# A nanobody against maltose O-acetyltransferase, edit by edit

The starting design is a 120-residue nanobody that sets all three CDR loops against a loop-rich face of maltose O-acetyltransferase from Enterobacterales.

Starting nanobody: QVQLQESGGGLVQAGGSLRLSCAASGSDFRFISIGWYRQAPGKEREQVAGIILGRTLKYADSVKGRFTISRDNDTVYLQMNSLKPEDTAVYYCAAIVMDLDLSLDPEDYWGQGTQVTVSS

Target: MYINAGCVFLDHAQISIGNDTLIGPNVTLTTASHEVSPALRGSGVTQAPISIGHNVWLGAGVVVLPGVKIGNNSVIAANSVVRSDVPENALYAGTPAVFKRDI

In silico complex, binder last:
Amino acid sequence: MYINAGCVFLDHAQISIGNDTLIGPNVTLTTASHEVSPALRGSGVTQAPISIGHNVWLGAGVVVLPGVKIGNNSVIAANSVVRSDVPENALYAGTPAVFKRDI
Amino acid sequence: QVQLQESGGGLVQAGGSLRLSCAASGSDFRFISIGWYRQAPGKEREQVAGIILGRTLKYADSVKGRFTISRDNDTVYLQMNSLKPEDTAVYYCAAIVMDLDLSLDPEDYWGQGTQVTVSS
């Protein structure tokens, strides 16, 4: 596992990262979020764990949102926002990240 | 630009072995994956074996235990043992290349193919 500079891991819930996974610079893994409503914003956070598999490549500037599971051998292109689960052996890209192809 | 050149195909009796080679050349490149596909007459092209991010080896169920993919520098090999007539196909080396720091569009590169014929 290799983690480049400038990454932010907000581990209010568990973050697990598999072997041989490469994390590019300025990647954010956040397990917590606030309520959208201004009236509720200060009342607490919602939390869900992040699970990243083995031999995954997270490109520079990727953001992974709470509760996401990323399968083994998958690649997330630079500057993508991952808000839903990524299956194994897949390339995802975009904001929000969507399936591009099997790899 | 990447160029892929296959070699090592030919005619072999069932139960025999062949070793395919794929030489990769061209500009500096980073493989997301590189490996082998095959296409028999009248059938769809299928992935046979691959190396993902230089680490994970992947095999089609039909070849597990008989085929071994490996890499030495810029050459990718497919060792094919216990060959069956059903393995008869054109075998293609293929690579997916992407510079994930600068581009979001992957590029596919394919060799010209090498024929493998397994006689009964």
């Amino acid at each position: 596992m290799y983690i480049n500079a400038g990454c932010v891991f907000l581990d209010h819930a568990q973050i697990s990262i598999g072997n041989d996974t490469l994390i590019g610079p300025n990647v954010t893994l956040t397990t917590a979020s606030h309520e959208v409503s201004p009236a509720l914003r200060g009342s607490g956070v919602t939390q869900a764990p992040i699970s990243i598999g083995h031999n995954v490549w997270l490109g520079a500037g990727v953001v992974v949102l709470p509760g996401v599971k990323i399968g083994n051998n998958s690649v997330i292109a630079a500057n993508s926002v991952v808000r839903s689960d990524v299956p194994e052996n897949a390339l995802y890209a975009g904001t929000p990240a969507v399936f591009k192809r099997d790899i | 630009q990447v160029q892929l050149q296959e070699s090592g195909g030919g005619l072999v009796q069932a139960g025999g072995s062949l070793r395919l080679s794929c030489a990769a050349s061209g500009s500096d490149f980073r493989f997301i994956s590189i490996g082998w596909y095959r296409q028999a007459p009248g059938k769809e092209r299928e992935q046979v074996a691959g190396i993902i991010l230089g680490r994970t080896l992947k095999y089609a169920d039909s070849v597990k235990g008989r085929f071994t993919i490996s890499r030495d520098n810029d050459t990718v090999y497919l060792q094919m043992n216990s060959l069956k007539p059903e393995d008869t196909a054109v075998y293609y080396c293929a690579a997916i290349v992407m510079d994930l720091d600068l581009s979001l569009d992957p590029e596919d590169y394919w060799g010209q193919g090498t024929q493998v014929t397994v006689s009964s």

Numbering is sequential along each chain, with no antibody scheme. CDR1 touches target Ile103, while CDR2 hydrogen-bonds to target Asn55, Asn73 and Ile103 and forms a salt bridge with Asp20. CDR3 lies across target Trp57, Ala77, Ala78 and Leu91 and pairs with Arg101.

All structures here are modelled, and binding effects are predicted from them rather than measured. Each round edits the template, the best design so far.

## Round 1: p.Phe31Ile

What happens when a CDR1 aromatic ring gives way to isoleucine?

Prediction: The nanobody is more likely to bind, by the model. Neither residue holds a contact with the target, and binder Ile32 loses its packing on target Ile103, so the contacts do not explain the gain. This becomes the template.

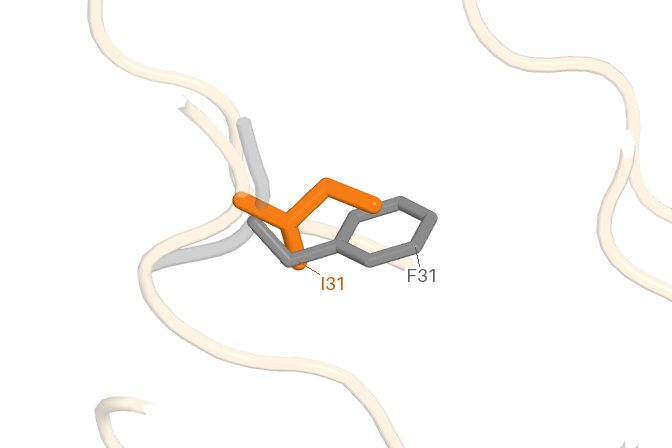
The p.Phe31Ile site, old side chain gray and new orange, with no target residue (blue in close-ups) near enough to draw. Only one of the repeated predictions is pictured each time, with dashes for its possible hydrogen bonds; the discussion ignores those that don't recur across predictions.

## Round 2: p.Ser33Asp

How does a negative charge fare at CDR1 position 33?

Prediction: Binding becomes far less likely. Ser33 rests against target Ile103, whereas the variant cannot be placed reliably. A carboxylate may be costly to shield from water beside that nonpolar side chain.

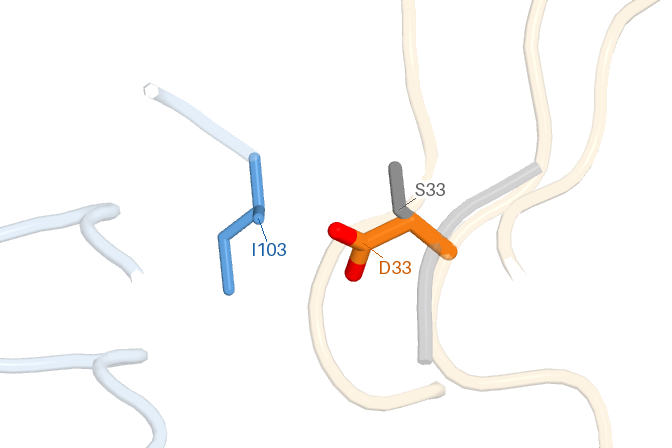
The p.Ser33Asp edit, overlaid on the template's pose, beside target Ile103.

## Round 3: p.Ile32Leu/p.Leu53Asn/p.Leu100Arg

What follows from one edit in each CDR?

Prediction: The model finds this design more likely to bind, and it becomes the template. Where Ile32 grazed target Ile103, Leu32 packs against Trp57, Val75 and Ile103. Asn53 gives up leucine's contact with target Val75 but hydrogen-bonds to the backbone of Asn55 and Asn73. Leu100 skimmed target Trp57; Arg100 has no lasting partner.

Binder Leu102 also gains target Val75, while binder Ser33 and Ile52 lose contacts. Leucine on a hydrophobic patch and an amide beside exposed backbone both make chemical sense, but no single edit can yet take the credit.

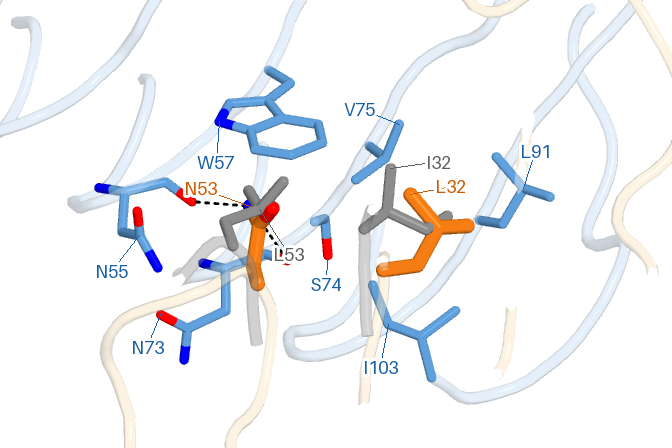
The p.Leu53Asn and p.Ile32Leu edits among target Asn55, Trp57, Asn73, Val75 and Ile103.

## Round 4: p.Arg30Val/p.Arg55Tyr/p.Ser103Trp

What if CDR1 and CDR2 each lose an arginine and CDR3 gains a tryptophan?

Prediction: The variant is much less likely to bind. Val30 keeps arginine's contact with target Trp57, but binder Leu32 and Asn53 lose theirs. Tyr55 still meets target Asn55 without the salt bridge to Asp20, and Trp103 only brushes target Ala78 and Asn79. The missing charge pair is one plausible cause.

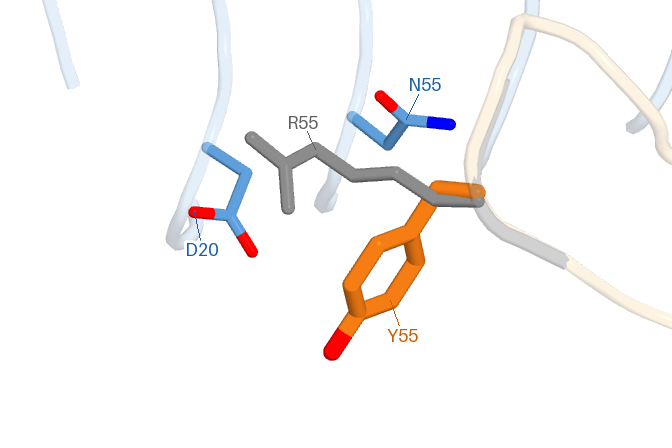
The p.Arg55Tyr edit with target Asp20 and Asn55.

## Round 5: p.Leu32Ile

Does returning CDR1 position 32 to isoleucine matter?

Prediction: By the model, binding is less likely. Ile32 keeps target Trp57 and Ile103 but misses Val75, and new contacts from binder Ser33 and Ile96 to target Ile103 do not compensate. Leucine branches farther from the backbone, which seems to fit this patch better.

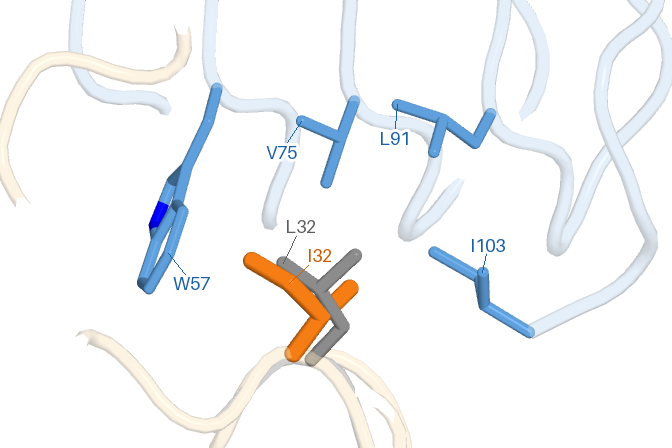
The p.Leu32Ile edit facing target Trp57, Val75, Leu91 and Ile103.

## Round 6: p.Leu102Asp

What does aspartate do in place of this CDR3 leucine?

Prediction: It makes binding far less likely. Leu102 lies against target Trp57 and Val75 and shares a backbone hydrogen bond with Ala78; with aspartate, no convincing pose emerges. The side chains are similarly branched, but a shorter, charged one probably suits that greasy surface poorly.

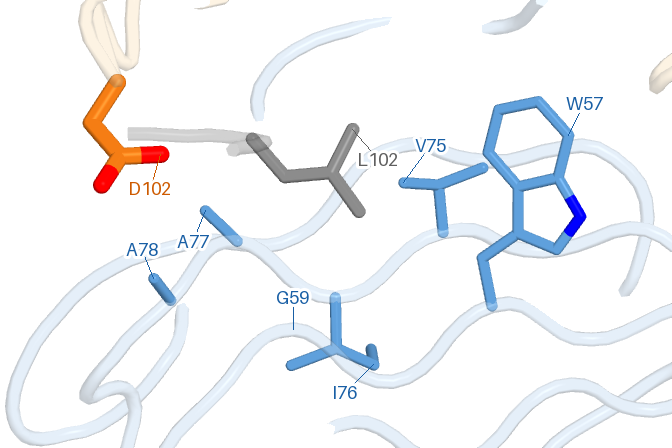
The p.Leu102Asp edit, overlaid on the template's pose, near target Trp57, Val75 and Ala78.

## Round 7: p.Arg55Thr

And threonine for the CDR2 arginine?

Prediction: The likelihood of binding drops sharply. Thr55 hydrogen-bonds to target Asn55 but loses arginine's packing and its salt bridge with target Asp20. This isolated edit suggests that a short, neutral side chain cannot replace arginine's reach and charge.

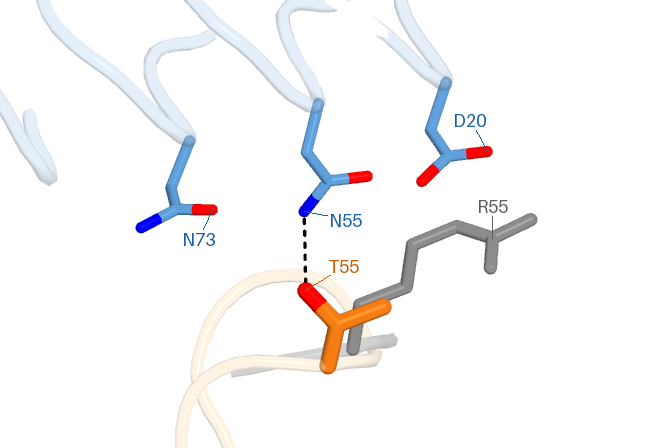
The p.Arg55Thr edit with target Asp20, Asn55 and Asn73.

## Round 8: p.Arg55Ser/p.Ile96Leu/p.Ser103Gly

How does serine fare there, alongside two CDR3 edits?

Prediction: This combination is far less likely to bind and has no dependable pose. In the template, Arg55 pairs with target Asp20, Ile96 leans on target Arg101, and binder Ser103 has no steady partner. Losing the charge may again matter, though the effects cannot be separated.

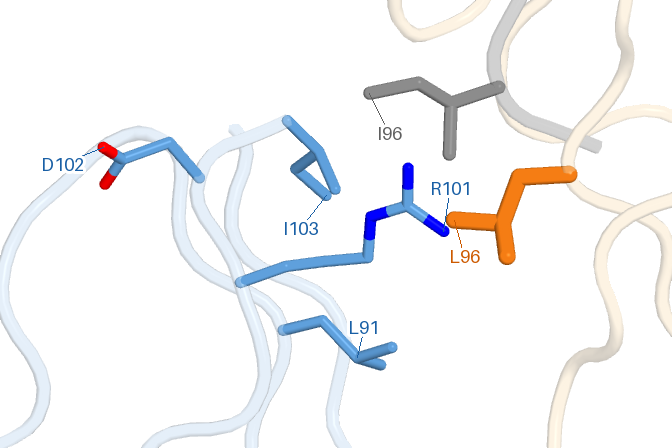
The p.Ile96Leu edit near target Leu91, Arg101, Asp102 and Ile103.

## Round 9: p.Leu32Tyr/p.Arg55Leu/p.Asp108Glu

What about tyrosine in CDR1, leucine in CDR2 and a longer acid in CDR3?

Prediction: The model rates binding much less likely, and the nanobody sits differently. Tyr32 keeps target Trp57 and Val75, loses Ile103, and hydrogen-bonds to the backbone of Asn55 and Asn73. Glu108 preserves the salt bridge to target Arg101, but Leu55 lets go of target Asp20 and Asn55. New hydrogen bonds need not mean a better interface.

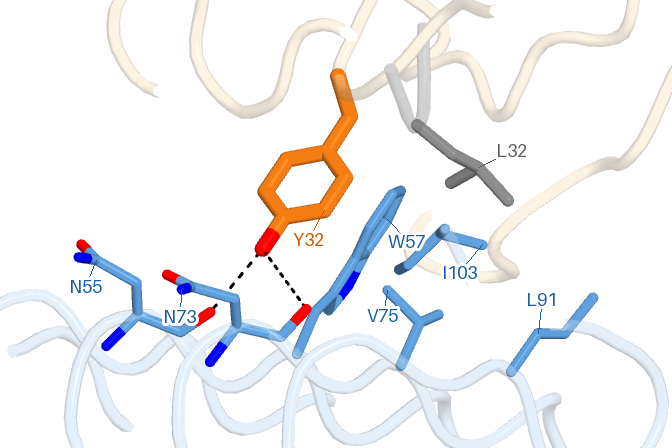
The p.Leu32Tyr edit among target Asn55, Trp57, Asn73, Val75 and Ile103.

## Round 10: p.Ile31Val/p.Ile96Leu/p.Leu102Val

What comes of three aliphatic swaps across CDR1 and CDR3?

Prediction: Together they leave binding far less likely, with no trustworthy placement. Ile31 only skims target Trp57 and Ile96 meets target Arg101, while Leu102 spans target Trp57 and Val75. Valine may be too short for that last job, although the other edits could contribute.

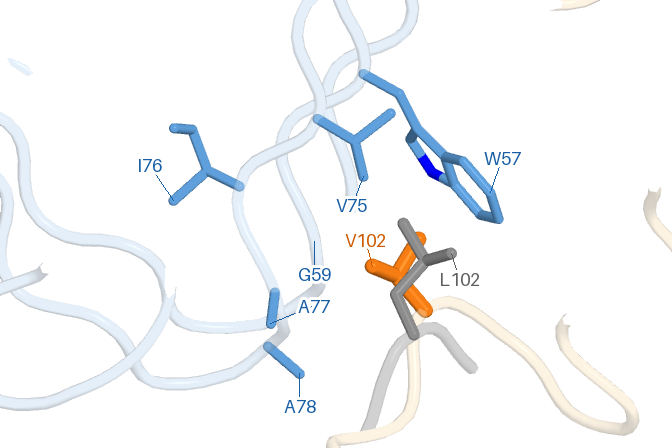
The p.Leu102Val edit near target Trp57, Val75 and Ala78.

## Round 11: p.Asn53Lys

How does lysine compare with asparagine in CDR2?

Prediction: The lysine variant is much less likely to bind, and its pose is unresolved. Asn53 hydrogen-bonds to the target backbone at Asn55 and Asn73. Lysine probably overshoots that spacing and brings a charge into close quarters.

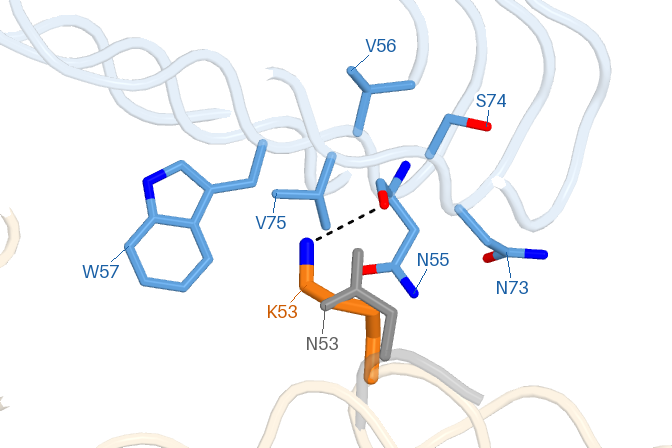
The p.Asn53Lys edit beside target Asn55, Trp57 and Asn73.

## Round 12: p.Leu32Lys

And lysine at CDR1 position 32?

Prediction: Binding is less likely, by the model. The pose shifts, and Lys32 retains target Trp57 while losing leucine's hold on Val75 and Ile103. Its hydrocarbon stem can lie along a ring, but its charged tip presumably fits the nonpolar patch poorly.

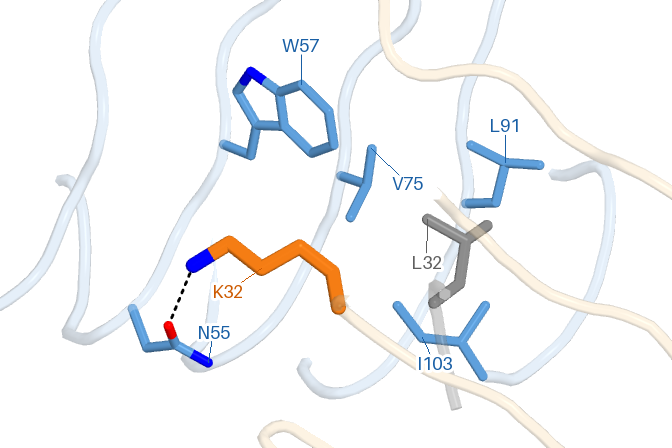
The p.Leu32Lys edit facing target Trp57, Val75 and Ile103.

## Round 13: p.Leu32Ile/p.Ser33Leu/p.Asp99Pro

What if two neighbouring CDR1 edits join a proline in CDR3?

Prediction: The design is far less likely to bind and finds no reliable pose. Ser33 hardly reaches target Ile103, and Asp99 makes no stable contact. Ile32 is already unfavorable alone, and proline might distort CDR3, but the blame cannot be apportioned.

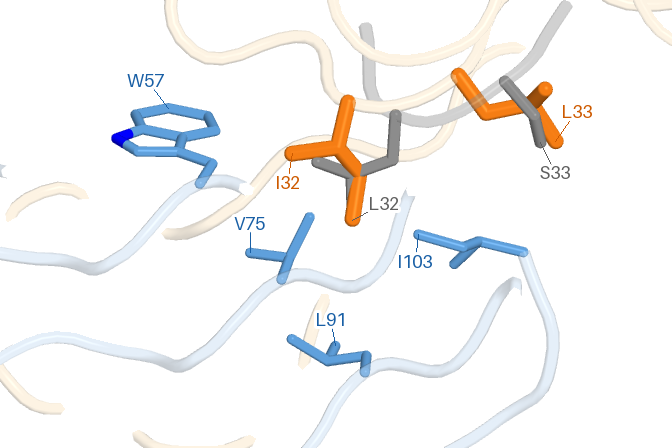
The p.Leu32Ile and p.Ser33Leu edits with target Trp57, Val75, Leu91 and Ile103.

## Round 14: p.Ser33Asp/p.Ile52Met/p.Leu102Gly

How do aspartate in CDR1, methionine in CDR2 and glycine in CDR3 combine?

Prediction: They make binding much less likely, and the model cannot settle the complex. Methionine replaces an isoleucine that touches target Asn89 and Ile103, and glycine removes the side chain covering target Trp57 and Val75. Asp33 is very damaging alone, so the cost of the others is unclear.

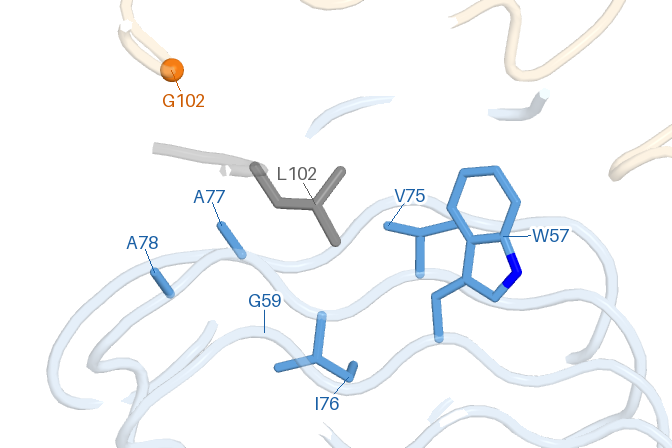
The p.Leu102Gly edit, overlaid on the template's pose, near target Trp57, Val75 and Ala78.

## Round 15: p.Ser33Leu/p.Leu102Gly/p.Pro106Asp

What if that glycine comes with leucine in CDR1 and aspartate in CDR3?

Prediction: Again binding is far less likely, with no clear pose. Binder Leu102 covers target Trp57 and Val75, and Pro106 sits against target Leu91 and Arg101. Removing both nonpolar supports plausibly unseats CDR3, though neither edit is isolated here.

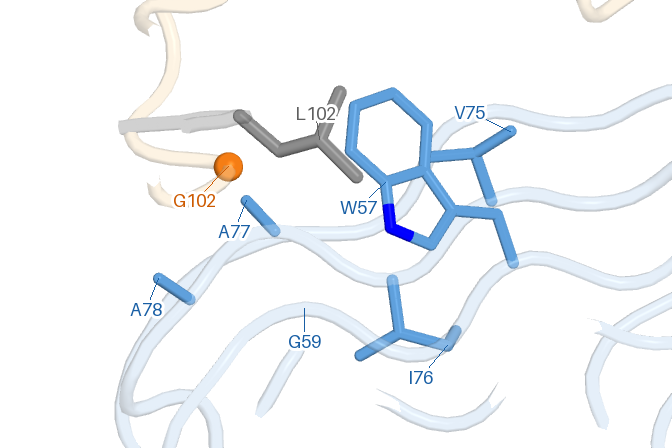
The p.Leu102Gly edit beside target Trp57, Val75, Ala77 and Ala78.

## Round 16: p.Asn53Phe

What does an aromatic ring do at CDR2 position 53?

Prediction: The chance of binding falls steeply, and no credible pose remains. Phenylalanine cannot make asparagine's side-chain hydrogen bonds to the target backbone, and its bulk may outweigh any benefit from nearby target Trp57.

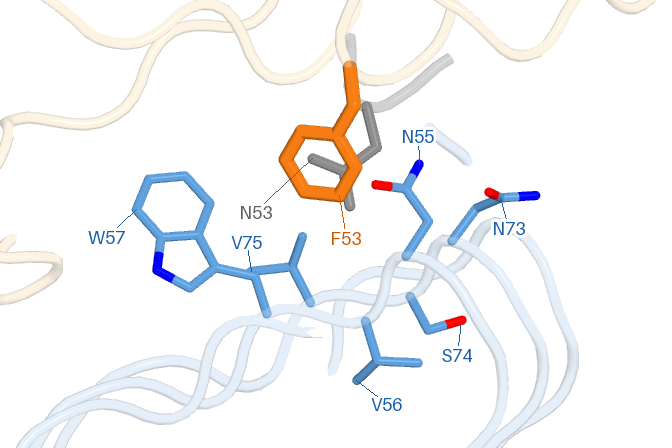
The p.Asn53Phe edit beside target Asn55, Trp57 and Asn73.

## Round 17: p.Ser33Leu

How does leucine at CDR1 position 33 fare alone?

Prediction: The nanobody is more likely to bind, and this becomes the template. Ser33 grazed target Ile103, and Leu33 has no persistent contact, so the benefit may be indirect. In CDR2, Ile52 and Thr56 gain hydrogen bonds to target Asn55, and Ile52 trades target Asn89 for Asn73. Binder Asn53 loses its own backbone's bond to target Asn55 and its packing on Asn73. The accompanying edits apparently mask this benefit in rounds 13 and 15.

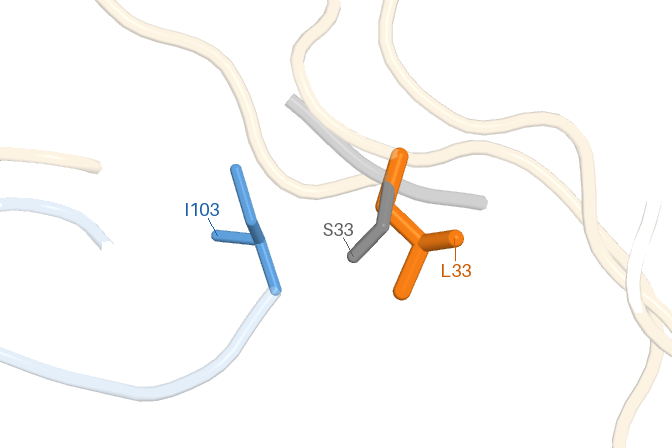
The p.Ser33Leu edit beside target Ile103.

## Round 18: p.Pro106Leu

What happens when the CDR3 proline becomes leucine?

Prediction: By the model, binding is far less likely. Pro106 nestles against target Leu91 and Arg101, while the variant has no secure placement. Leucine is also nonpolar, so proline's compact ring or backbone restraint is probably what matters.

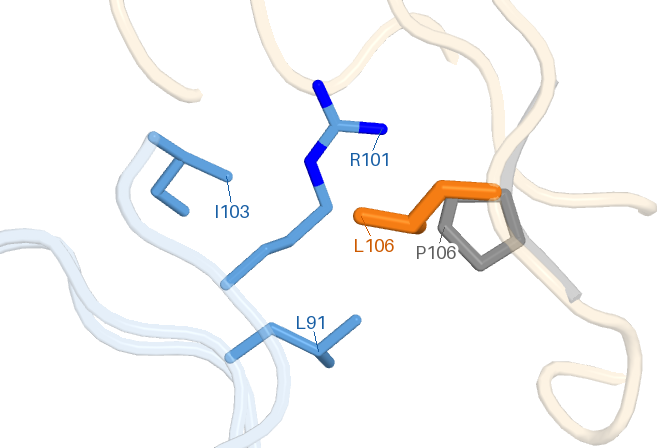
The p.Pro106Leu edit, overlaid on the template's pose, near target Leu91, Arg101 and Ile103.

## The resulting design and what the target wants

The best design comes from round 17 and carries p.Phe31Ile/p.Ile32Leu/p.Ser33Leu/p.Leu53Asn/p.Leu100Arg. The model finds it far more likely to bind than the start, with moderate confidence in its interface.

Final nanobody: QVQLQESGGGLVQAGGSLRLSCAASGSDFRILLIGWYRQAPGKEREQVAGIINGRTLKYADSVKGRFTISRDNDTVYLQMNSLKPEDTAVYYCAAIVMDRDLSLDPEDYWGQGTQVTVSS

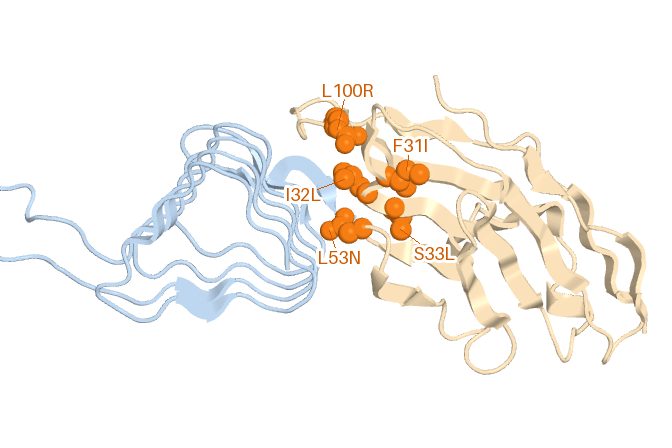
The whole final complex, target pale blue and binder pale orange, with side chains that differ from the start as orange spheres.

The predictions favor a hydrophobic core, with binder Leu32 and Leu102 covering target Trp57 and Val75. Beside it, they favor a small amide, Asn53, that hydrogen-bonds to the target backbone, supported by binder Ile52, Thr56 and Lys58. Salt bridges join binder Arg55 to target Asp20 and binder Asp108 to target Arg101, although Asp108 is never tested alone. Binder Pro106 supplies a compact fit against target Leu91. Binder Ile31 and Leu33 help without any firm contact of their own.

The predictions disfavor lysine or isoleucine at binder position 32, aspartate at 33 or 102, lysine or phenylalanine at 53, and giving up Arg55 or Pro106. Even among nonpolar side chains, the modelled interface is selective about shape.